# Nanobody variants against a Cro/Cl family transcriptional regulator

The target was a Cro/Cl family transcriptional regulator.

Target sequence: MGLLEYIRPMTSEQLEAFAFGCGTTPGQIKQVAYGRRASAELAIRIDIASGAAVTCEDIRPDVDWGYLRNSNDSNKAA

Starting nanobody, numbered sequentially rather than by an antibody scheme: QVQLVESGGGVVQPGRSLRLSCAASGFTLSYTVLGWYRQAPGKQRELVASISIVNDIIQYADSVKGRFTISRDNSKNTMYLQMNSLKPEDTAVYYCAKWEFTKGPAVYSYWGQGTQVTVSS

The predicted pose of the binder on its target:
Amino acid sequence: MGLLEYIRPMTSEQLEAFAFGCGTTPGQIKQVAYGRRASAELAIRIDIASGAAVTCEDIRPDVDWGYLRNSNDSNKAA
Amino acid sequence: QVQLVESGGGVVQPGRSLRLSCAASGFTLSYTVLGWYRQAPGKQRELVASISIVNDIIQYADSVKGRFTISRDNSKNTMYLQMNSLKPEDTAVYYCAKWEFTKGPAVYSYWGQGTQVTVSS
Repeated sequence: MGLLEYIRPMTSEQLEAFAFGCGTTPGQIKQVAYGRRASAELAIRIDIASGAAVTCEDIRPDVDWGYLRNSNDSNKAA
Repeated sequence: QVQLVESGGGVVQPGRSLRLSCAASGFTLSYTVLGWYRQAPGKQRELVASISIVNDIIQYADSVKGRFTISRDNSKNTMYLQMNSLKPEDTAVYYCAKWEFTKGPAVYSYWGQGTQVTVSS
């Protein structure tokens, strides 16, 4: 679901707790919900904190998450 | 039925220490954010300290930073607040809270009944 739909029923106190769970502020969560571009890191934190109710694909559809999930990252230096 | 019970409050002189405990009982599905809040007479409830279980990040209100420490013992299902260098302005009822975020837009909060902390000479 969209981030705005997810946070809409929250009280101020609930949103403060959720934002802290994402490692950010209520203001930044609201800005992202209204269309400000989030970092990929914040998109991941929202996905985790919401239990995948709001996915990183929902927040950052421009990022190739499928590539990142399926890449053969062998750590060539290790 | 999740229940949170605070203990460890009391009356102490300025500069002294107290340790608050928050014992959780009943069914616990997940902890995403746990916190200590306080409410002084005639004031709004304010955040004192919280811990995100997801990221192990801790935050403190500026007024308590460096004096208070939040911690938890998962084997006892208990959260603690160590309060050092207590000041009269720390006088309040202290509450523990658990915030549970769900895959739906519902957010559940669980609150204890509070424990009184009074710092006076």

All structures here were predicted, and every binding outcome was computed from them rather than measured.

## CDR3 around target Gln14 and Ala17

The first trial changed binder Val107, which lay against target Met10 and Gln14, to Ser. The variant was predicted to bind about as well as the starting design, which remained the incumbent. Serine hydrogen-bonded to target Gln14, and binder Tyr31 came to rest on target Gly51. The polar contact may have roughly repaid the lost packing.

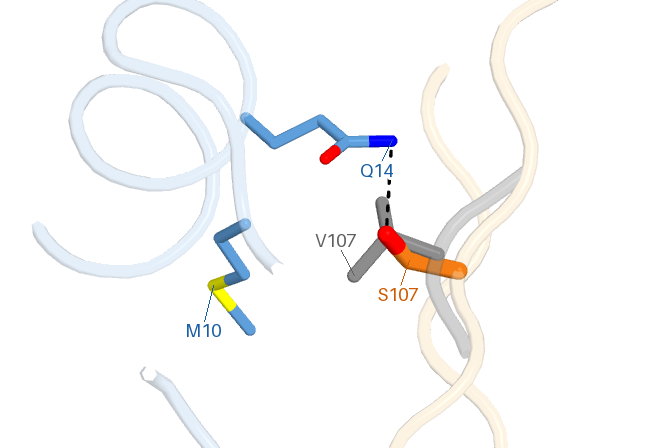
Binder Val107 to Ser beside target Met10 and Gln14, with the old side chain in gray, the new one in orange and target residues in blue. Here and below, any dashes link polar atoms that lie close in one sampled model; the text goes by what most predictions agree on, which may be fewer bonds.

Next, binder Trp99, whose indole covered target Glu13, Gln14 and Ala17, became Asn. Computationally, this binder compared unfavorably with the incumbent. It could not be placed reliably on the target, so its contacts were unknown, but a small amide probably could not cover that stretch of helix as a broad ring did.

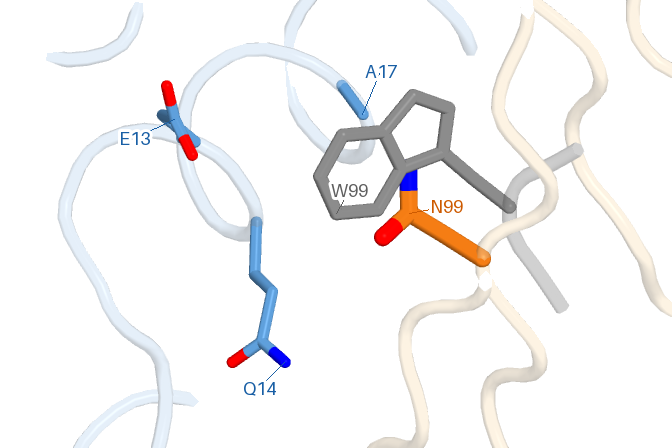
Binder Trp99 to Asn, with target Glu13, Gln14 and Ala17.

Binder Phe101, seated against target Ala17 and Phe18, was then changed to Tyr. Adding this hydroxyl was expected to make binding much weaker. No trustworthy bound arrangement emerged. One plausible reading is that the ring occupied a snug, nonpolar site with neither room nor a hydrogen-bond partner for a hydroxyl.

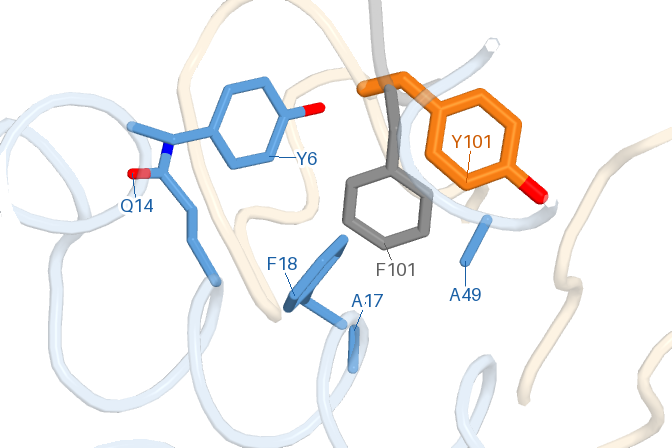
Binder Phe101 to Tyr, laid onto the earlier design's pose, with target Tyr6, Gln14, Ala17, Phe18 and Ala49.

## CDR1, CDR2 and the surface near target Cys22

One trial combined binder Ser30 to Arg, Tyr31 to Thr and Asn55 to Leu. The two CDR1 residues had no persistent contact with the target, while Asn55, in CDR2, only grazed target Gly21, Cys22, Gly23 and Arg45. Together the substitutions were predicted to be highly beneficial, and all three were carried forward in a new incumbent.

Leu55 settled against target Cys22 and Arg45, and binder Phe101 now also reached target Met10. Arg30 and Thr31 still made no lasting contact. Leucine would suit a cysteine and the aliphatic stem of an arginine, but it was never tested alone, so the credit belongs to the set.

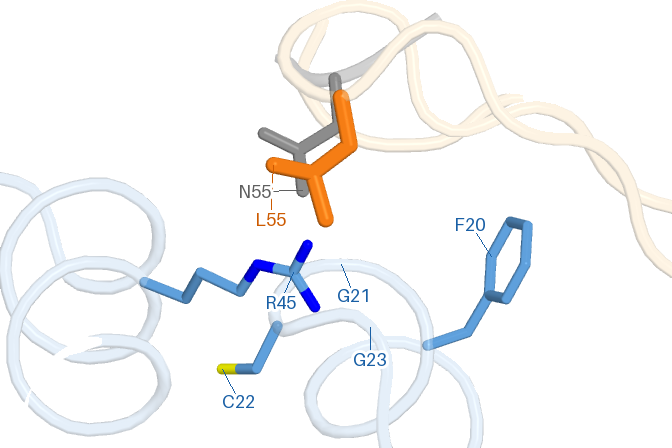
Binder Asn55 to Leu, with target Phe20, Gly21, Cys22, Gly23 and Arg45.

Within CDR2, binder Ser50 to Arg, Leu55 to Tyr and Ile58 to Tyr came together. Ser50 had rested on target Phe20, Ile58 had brushed it, and Leu55 had met target Cys22 and Arg45. Following these substitutions, the target was predicted to be bound less well than by the incumbent. Positions 50 and 58 met Phe20 much as before, but Tyr55 kept only target Arg45, and binder Trp111 left target Glu13. The added bulk may have shifted the binder.

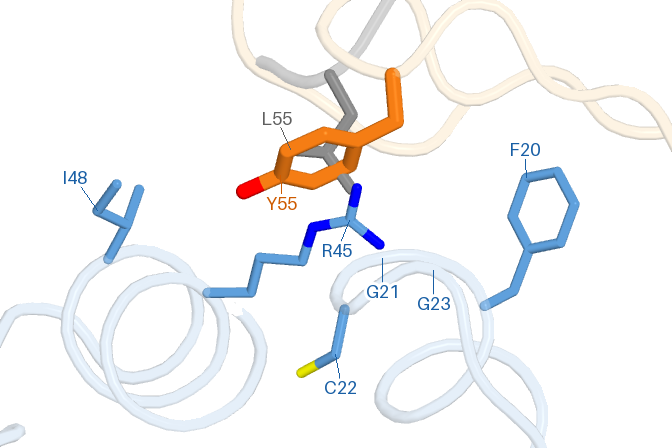
Binder Leu55 to Tyr, with target Phe20, Cys22, Arg45 and Ile48.

## CDR3 beside target Phe18

Binder Phe101, now touching target Met10, Ala17 and Phe18, was changed to His. This variant was modelled as a weaker binder than the incumbent. Histidine lay instead against target Ala49, Ser50 and Gly51, and the loop's contacts rearranged. Binder Thr102 lost its backbone hydrogen bond to target Tyr6, which binder Pro105 now touched. Binder Val107 reached target Phe18 and traded its packing against Gln14 for a backbone hydrogen bond. As with tyrosine, a more polar ring seemed ill suited to the phenylalanine's site.

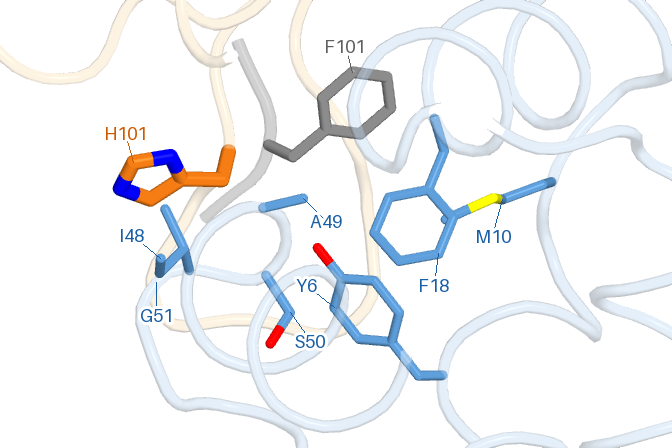
Binder Phe101 to His, with target Tyr6, Met10, Phe18, Ala49, Ser50 and Gly51.

## CDR2 around target Phe20

Binder Gln59, one of the side chains surrounding target Phe20, became Trp. In the computation, the tryptophan variant bound less favorably than the incumbent. Trp59 still leaned on Phe20 and found no new partner, so the contacts did not explain the loss.

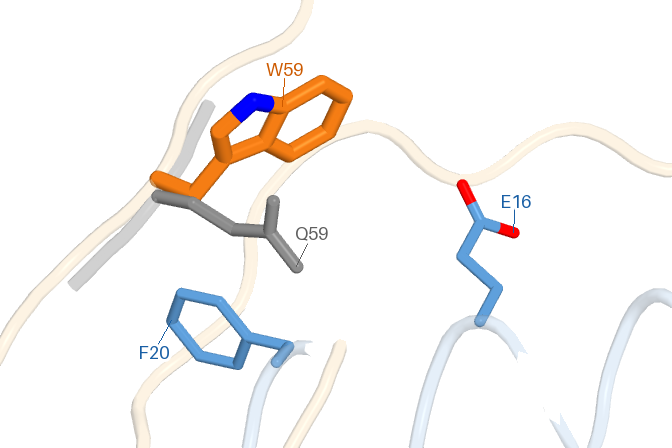
Binder Gln59 to Trp, with target Glu16 and Phe20.

Binder Ile57, also against target Phe20, was changed to Leu. The substitution was expected to make little difference to binding, and the incumbent stayed. Leucine kept the contact, although binder Val33 lost its own with the same ring. Either aliphatic isomer apparently served here.

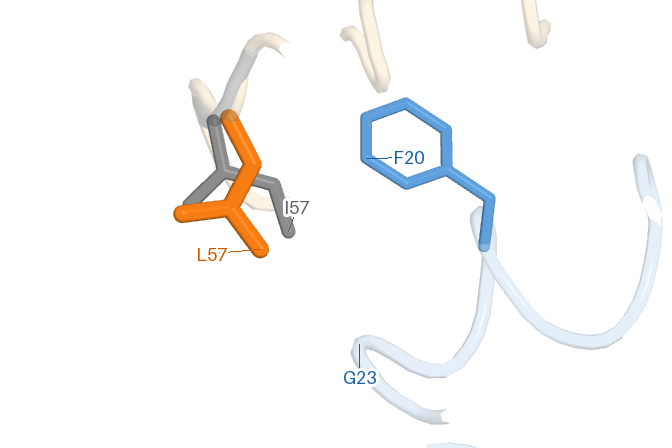
Binder Ile57 to Leu, with target Phe20 and Gly23.

## The loops facing target Tyr6, Phe20 and Ile48

The next trial joined binder Ile51 to Met, Phe101 to Ile and Thr102 to Phe. Ile51 had skimmed target Phe20, Phe101 had sat against target Met10, Ala17 and Phe18, and Thr102 had made the backbone hydrogen bond to target Tyr6. The combination was predicted to be detrimental. Met51 remained marginal, Ile101 only brushed target Ile48, Ala49 and Gly51, and Phe102 grazed target Ser50 without the hydrogen bond. Loosening of CDR3 was the likely cause, though no single substitution could be blamed.

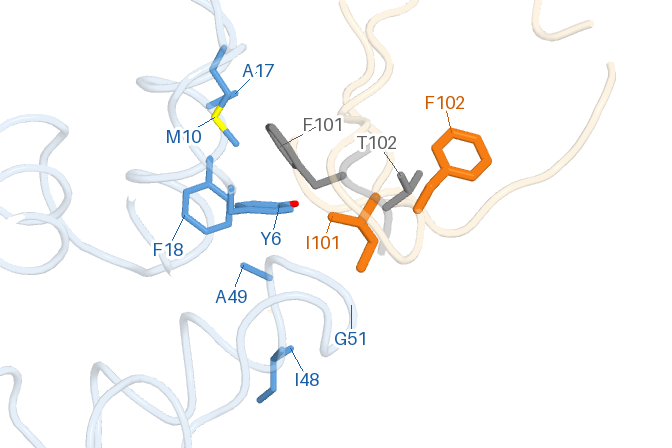
Binder Phe101 to Ile and Thr102 to Phe, with target Tyr6, Met10, Ala17, Phe18 and Ile48.

Binder Val33 to Phe, Leu55 to Trp and Thr102 to Ile followed. Val33, in CDR1, had touched target Phe20, Leu55 target Cys22 and Arg45, and Thr102 target Tyr6. After these changes, the target was expected to be bound worse than by the incumbent.

Phe33 spread over target Ala17, Phe20 and Gly21, Trp55 met target Arg45 and Ile48, and Ile102 lost the hydrogen bond to Tyr6. Binder Leu47 reached Phe20 and binder Ser52 bonded to the Gly21 backbone, but binder Ser50, Ser52 and Ile57 all came off Phe20. The larger rings may have won their contacts at the expense of a better existing fit.

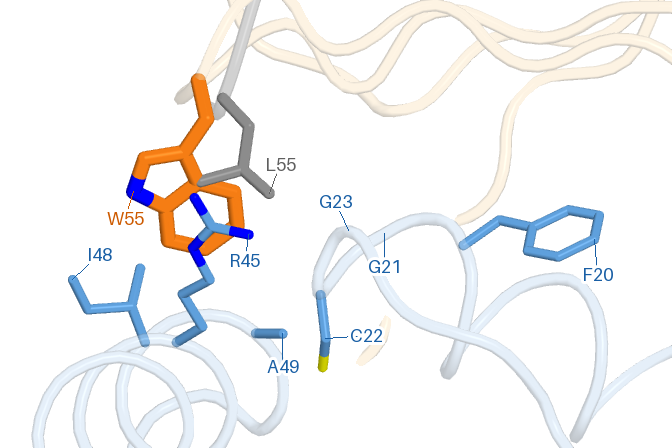
Binder Leu55 to Trp, with target Phe20, Cys22, Arg45 and Ile48.

## CDR3 and target Tyr6

Binder Tyr108, a CDR3 residue with no sustained target contact, became Leu. This variant was predicted to be a stronger binder and became the incumbent. Leucine made no sustained contact either, yet binder Lys103 now lay against target Ala52, and binder Ala106 gained both packing and a backbone hydrogen bond with target Tyr6. The effect was probably indirect, through the way the loop sat.

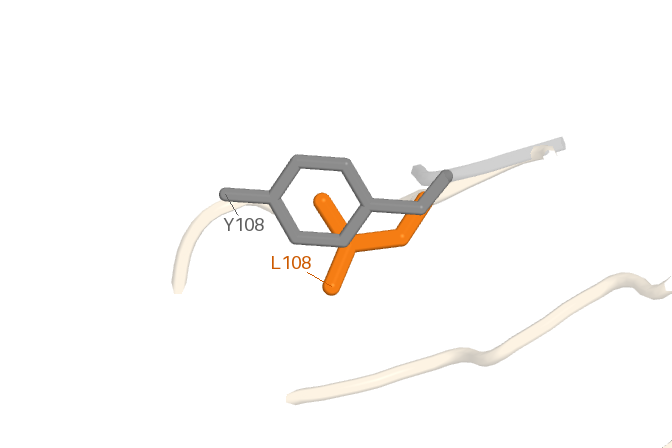
Binder Tyr108 to Leu, with no target residue near enough to be drawn.

Binder Thr102, with its backbone hydrogen bond to target Tyr6, was then changed to Ser. Computationally, this binder compared favorably with the incumbent and replaced it. Serine made the same bond, so the contacts offered no explanation. Removing the branching methyl may have eased the loop's conformation.

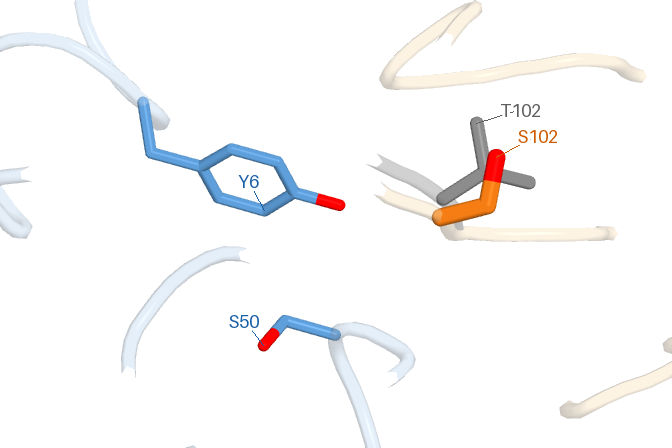
Binder Thr102 to Ser, with target Tyr6 and Ser50.

## Across the face from target Tyr6 to Cys22

Binder Arg30 to His, Ser52 to Val and Ala106 to Leu were tried together. Arg30 had no regular partner, Ser52 had bordered target Phe20, and Ala106 had nestled against target Tyr6 with its backbone hydrogen bond. These substitutions were expected to weaken binding greatly. The complex could not be modelled with confidence. Crowding at position 52 or 106 was plausible, since both had held small residues close to target rings, but the effects could not be separated.

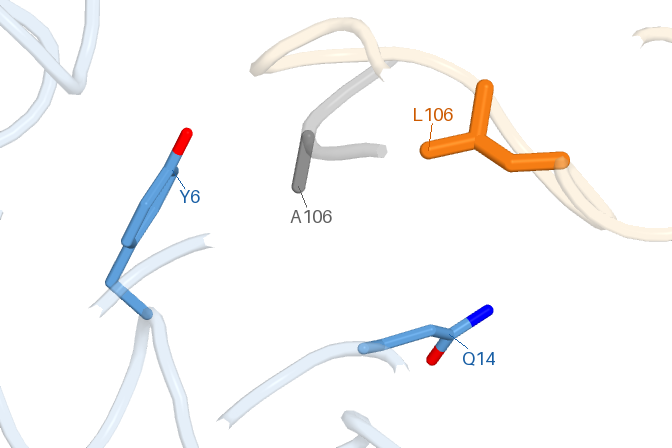
Binder Ala106 to Leu, laid onto the earlier design's pose, with target Tyr6 and Gln14.

Binder Trp99, still spanning target Glu13, Gln14 and Ala17, became Arg. The substitution was predicted to be severely detrimental, and it left no dependable placement to inspect. Although a positive charge near target Glu13 might look attractive, this result and the asparagine one suggested that the site depended on the indole's flat, largely nonpolar surface.

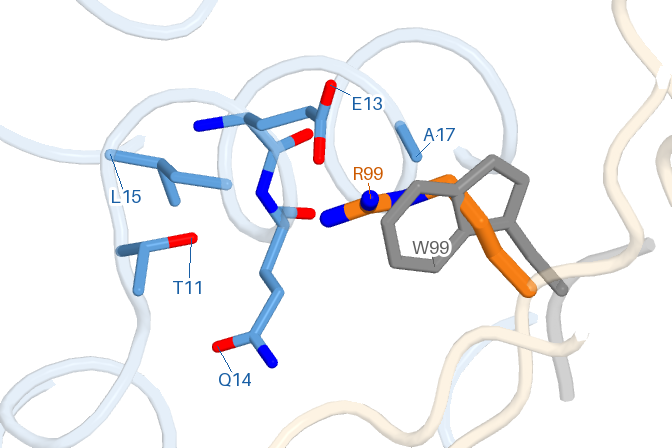
Binder Trp99 to Arg, laid onto the earlier design's pose, with target Glu13, Gln14 and Ala17.

Another trial combined binder Ser50 to Arg, Leu55 to Ile and Ala106 to Asp. On the target, the first had touched Phe20, the second Cys22 and Arg45, and the third Tyr6. With these in place, the target was predicted to be bound far worse than by the incumbent.

Arg50 stayed on Phe20, Ile55 kept only target Arg45, and Asp106 disengaged. Binder Ser52 gained a hydrogen bond to the target Gly21 backbone, and binder Val54 reached target Ala49. However, binder Tyr37, Gln59 and Phe101 lost target Glu13, Glu16 and Met10, respectively. A carboxylate probably sat poorly against Tyr6, though the other substitutions may have shared the blame.

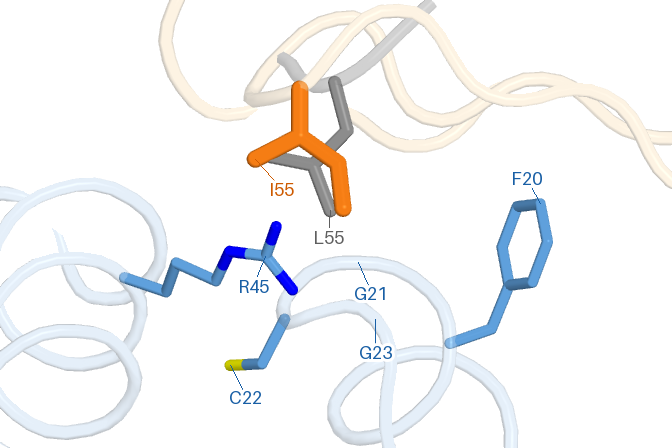
Binder Leu55 to Ile, with target Phe20, Gly21, Cys22, Gly23 and Arg45.

Binder Gln59, which by now hydrogen-bonded to target Glu16 as well as touching Phe20, was changed to Asn. The variant was modelled as a weaker binder than the incumbent. Asparagine kept the ring contact but lost the hydrogen bond, presumably because an amide on a chain one methylene shorter could not reach.

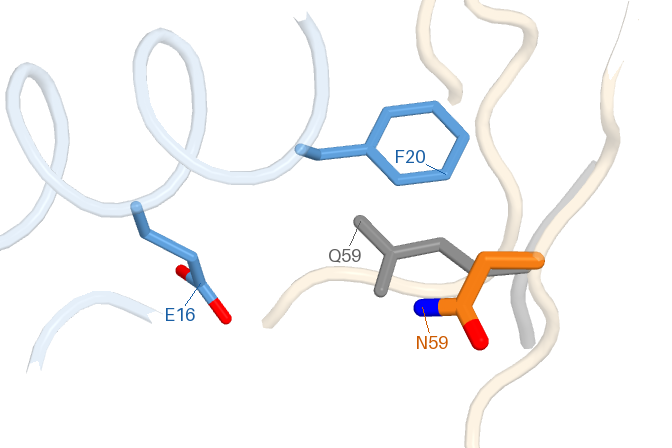
Binder Gln59 to Asn, with target Glu16 and Phe20.

## The CDR3 tip, from target Tyr6 to the Ala52 loop

Binder Val54 to Phe, Ser102 to Phe and Lys103 to Ile came next. Val54, in CDR2, had touched target Ile48, Ser102 had bonded through the backbone to target Tyr6, and Lys103 had lain along target Ala52 and Ala53. In the computation, this binder compared unfavorably with the incumbent. Phe54 remained on Ile48, joined by binder Thr31, but Phe102 and Ile103 made only glancing contacts, and binder Phe101 lost target Met10. The new hydrophobic residues may have unseated the loop.

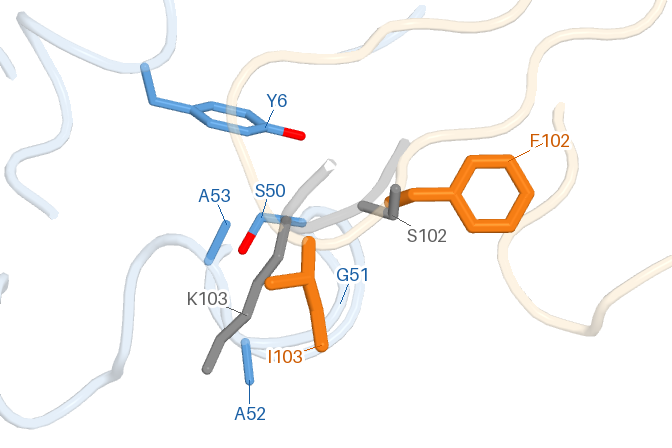
Binder Lys103 to Ile and Ser102 to Phe, with target Tyr6, Ser50, Gly51, Ala52 and Ala53.

Binder Val107, resting on target Gln14 in this incumbent, became Trp. Introducing the indole was expected to make binding much weaker. Trp107 hydrogen-bonded to target Tyr6 and pressed against Tyr6, Pro9 and Met10, while binder Ala106 lost both its packing and its backbone bond there. Since serine had been tolerated in the starting design, size was the likely problem, with tryptophan displacing a better-placed neighbor.

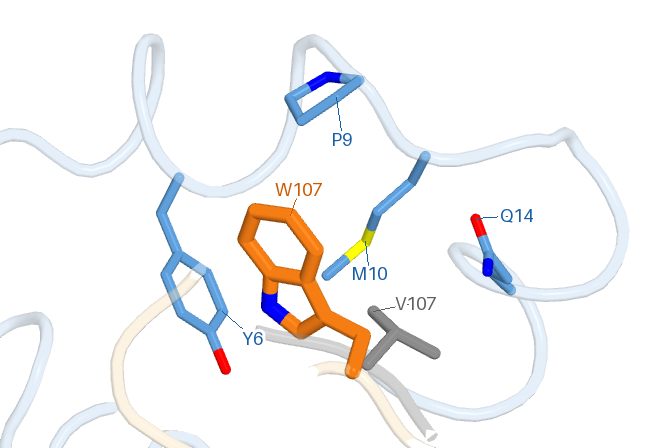
Binder Val107 to Trp, with target Tyr6, Pro9, Met10 and Gln14.

Binder Lys103, lying along target Ala52 and Ala53, was changed to His. Following this substitution, the target was predicted to be bound less well than by the incumbent. Histidine found no stable contact, binder Ser102 and Ala106 lost their backbone hydrogen bonds to target Tyr6, and binder Phe101 left target Met10. Lysine's long, flexible stem probably suited the alanines and helped hold the rest of the loop in place.

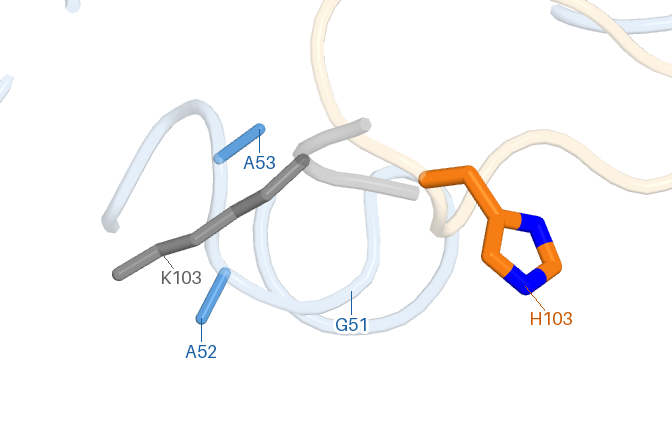
Binder Lys103 to His, with target Gly51, Ala52 and Ala53.

## The whole interface

The best design overall carried Ser30 to Arg, Tyr31 to Thr, Asn55 to Leu, Thr102 to Ser and Tyr108 to Leu. It was predicted to bind far better than the starting nanobody, and its interface was modelled with confidence.

Final sequence: QVQLVESGGGVVQPGRSLRLSCAASGFTLRTTVLGWYRQAPGKQRELVASISIVLDIIQYADSVKGRFTISRDNSKNTMYLQMNSLKPEDTAVYYCAKWEFSKGPAVLSYWGQGTQVTVSS

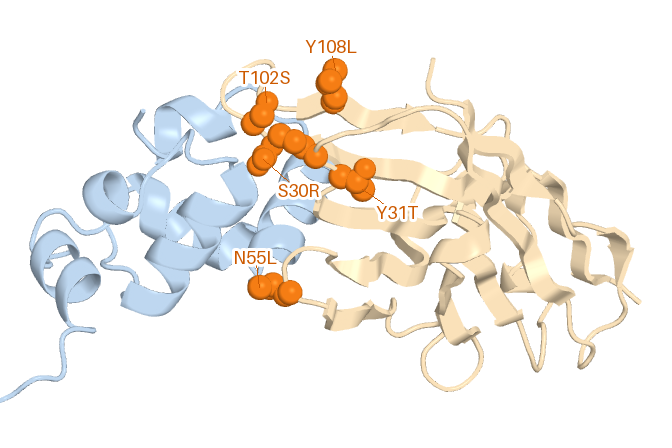
The whole final complex, with the target in pale blue, the binder in pale orange and the side chains that differ from the start as orange spheres.

The predictions favored a binder that covered the target helix from Glu13 to Cys22. Binder Trp99 belonged over target Glu13, Gln14 and Ala17, and Phe101 against target Met10, Ala17 and Phe18. Target Phe20 was best surrounded by modest side chains: binder Val33, Ser50, Ser52, Ile or Leu at 57, and Gln59, which was long enough to bond to target Glu16. Binder Leu55 met target Cys22 and Arg45, with Val54 on target Ile48. From the binder's framework, Tyr37 and Trp111 flanked target Glu13, and the binder's own Arg45 formed a salt bridge with it, though none of these was varied.

At the CDR3 tip, the predictions favored small residues, Ser102 and Ala106, making backbone hydrogen bonds to target Tyr6. They also favored Lys103 along target Ala52 and Ala53, a compact residue at 107, and leucine over tyrosine at 108, despite its lack of steady contact. They argued against polar replacements for the aromatics at 99 and 101, a shorter amide at 59, and extra bulk around target Phe20 or Tyr6, where new contacts tended to displace existing ones.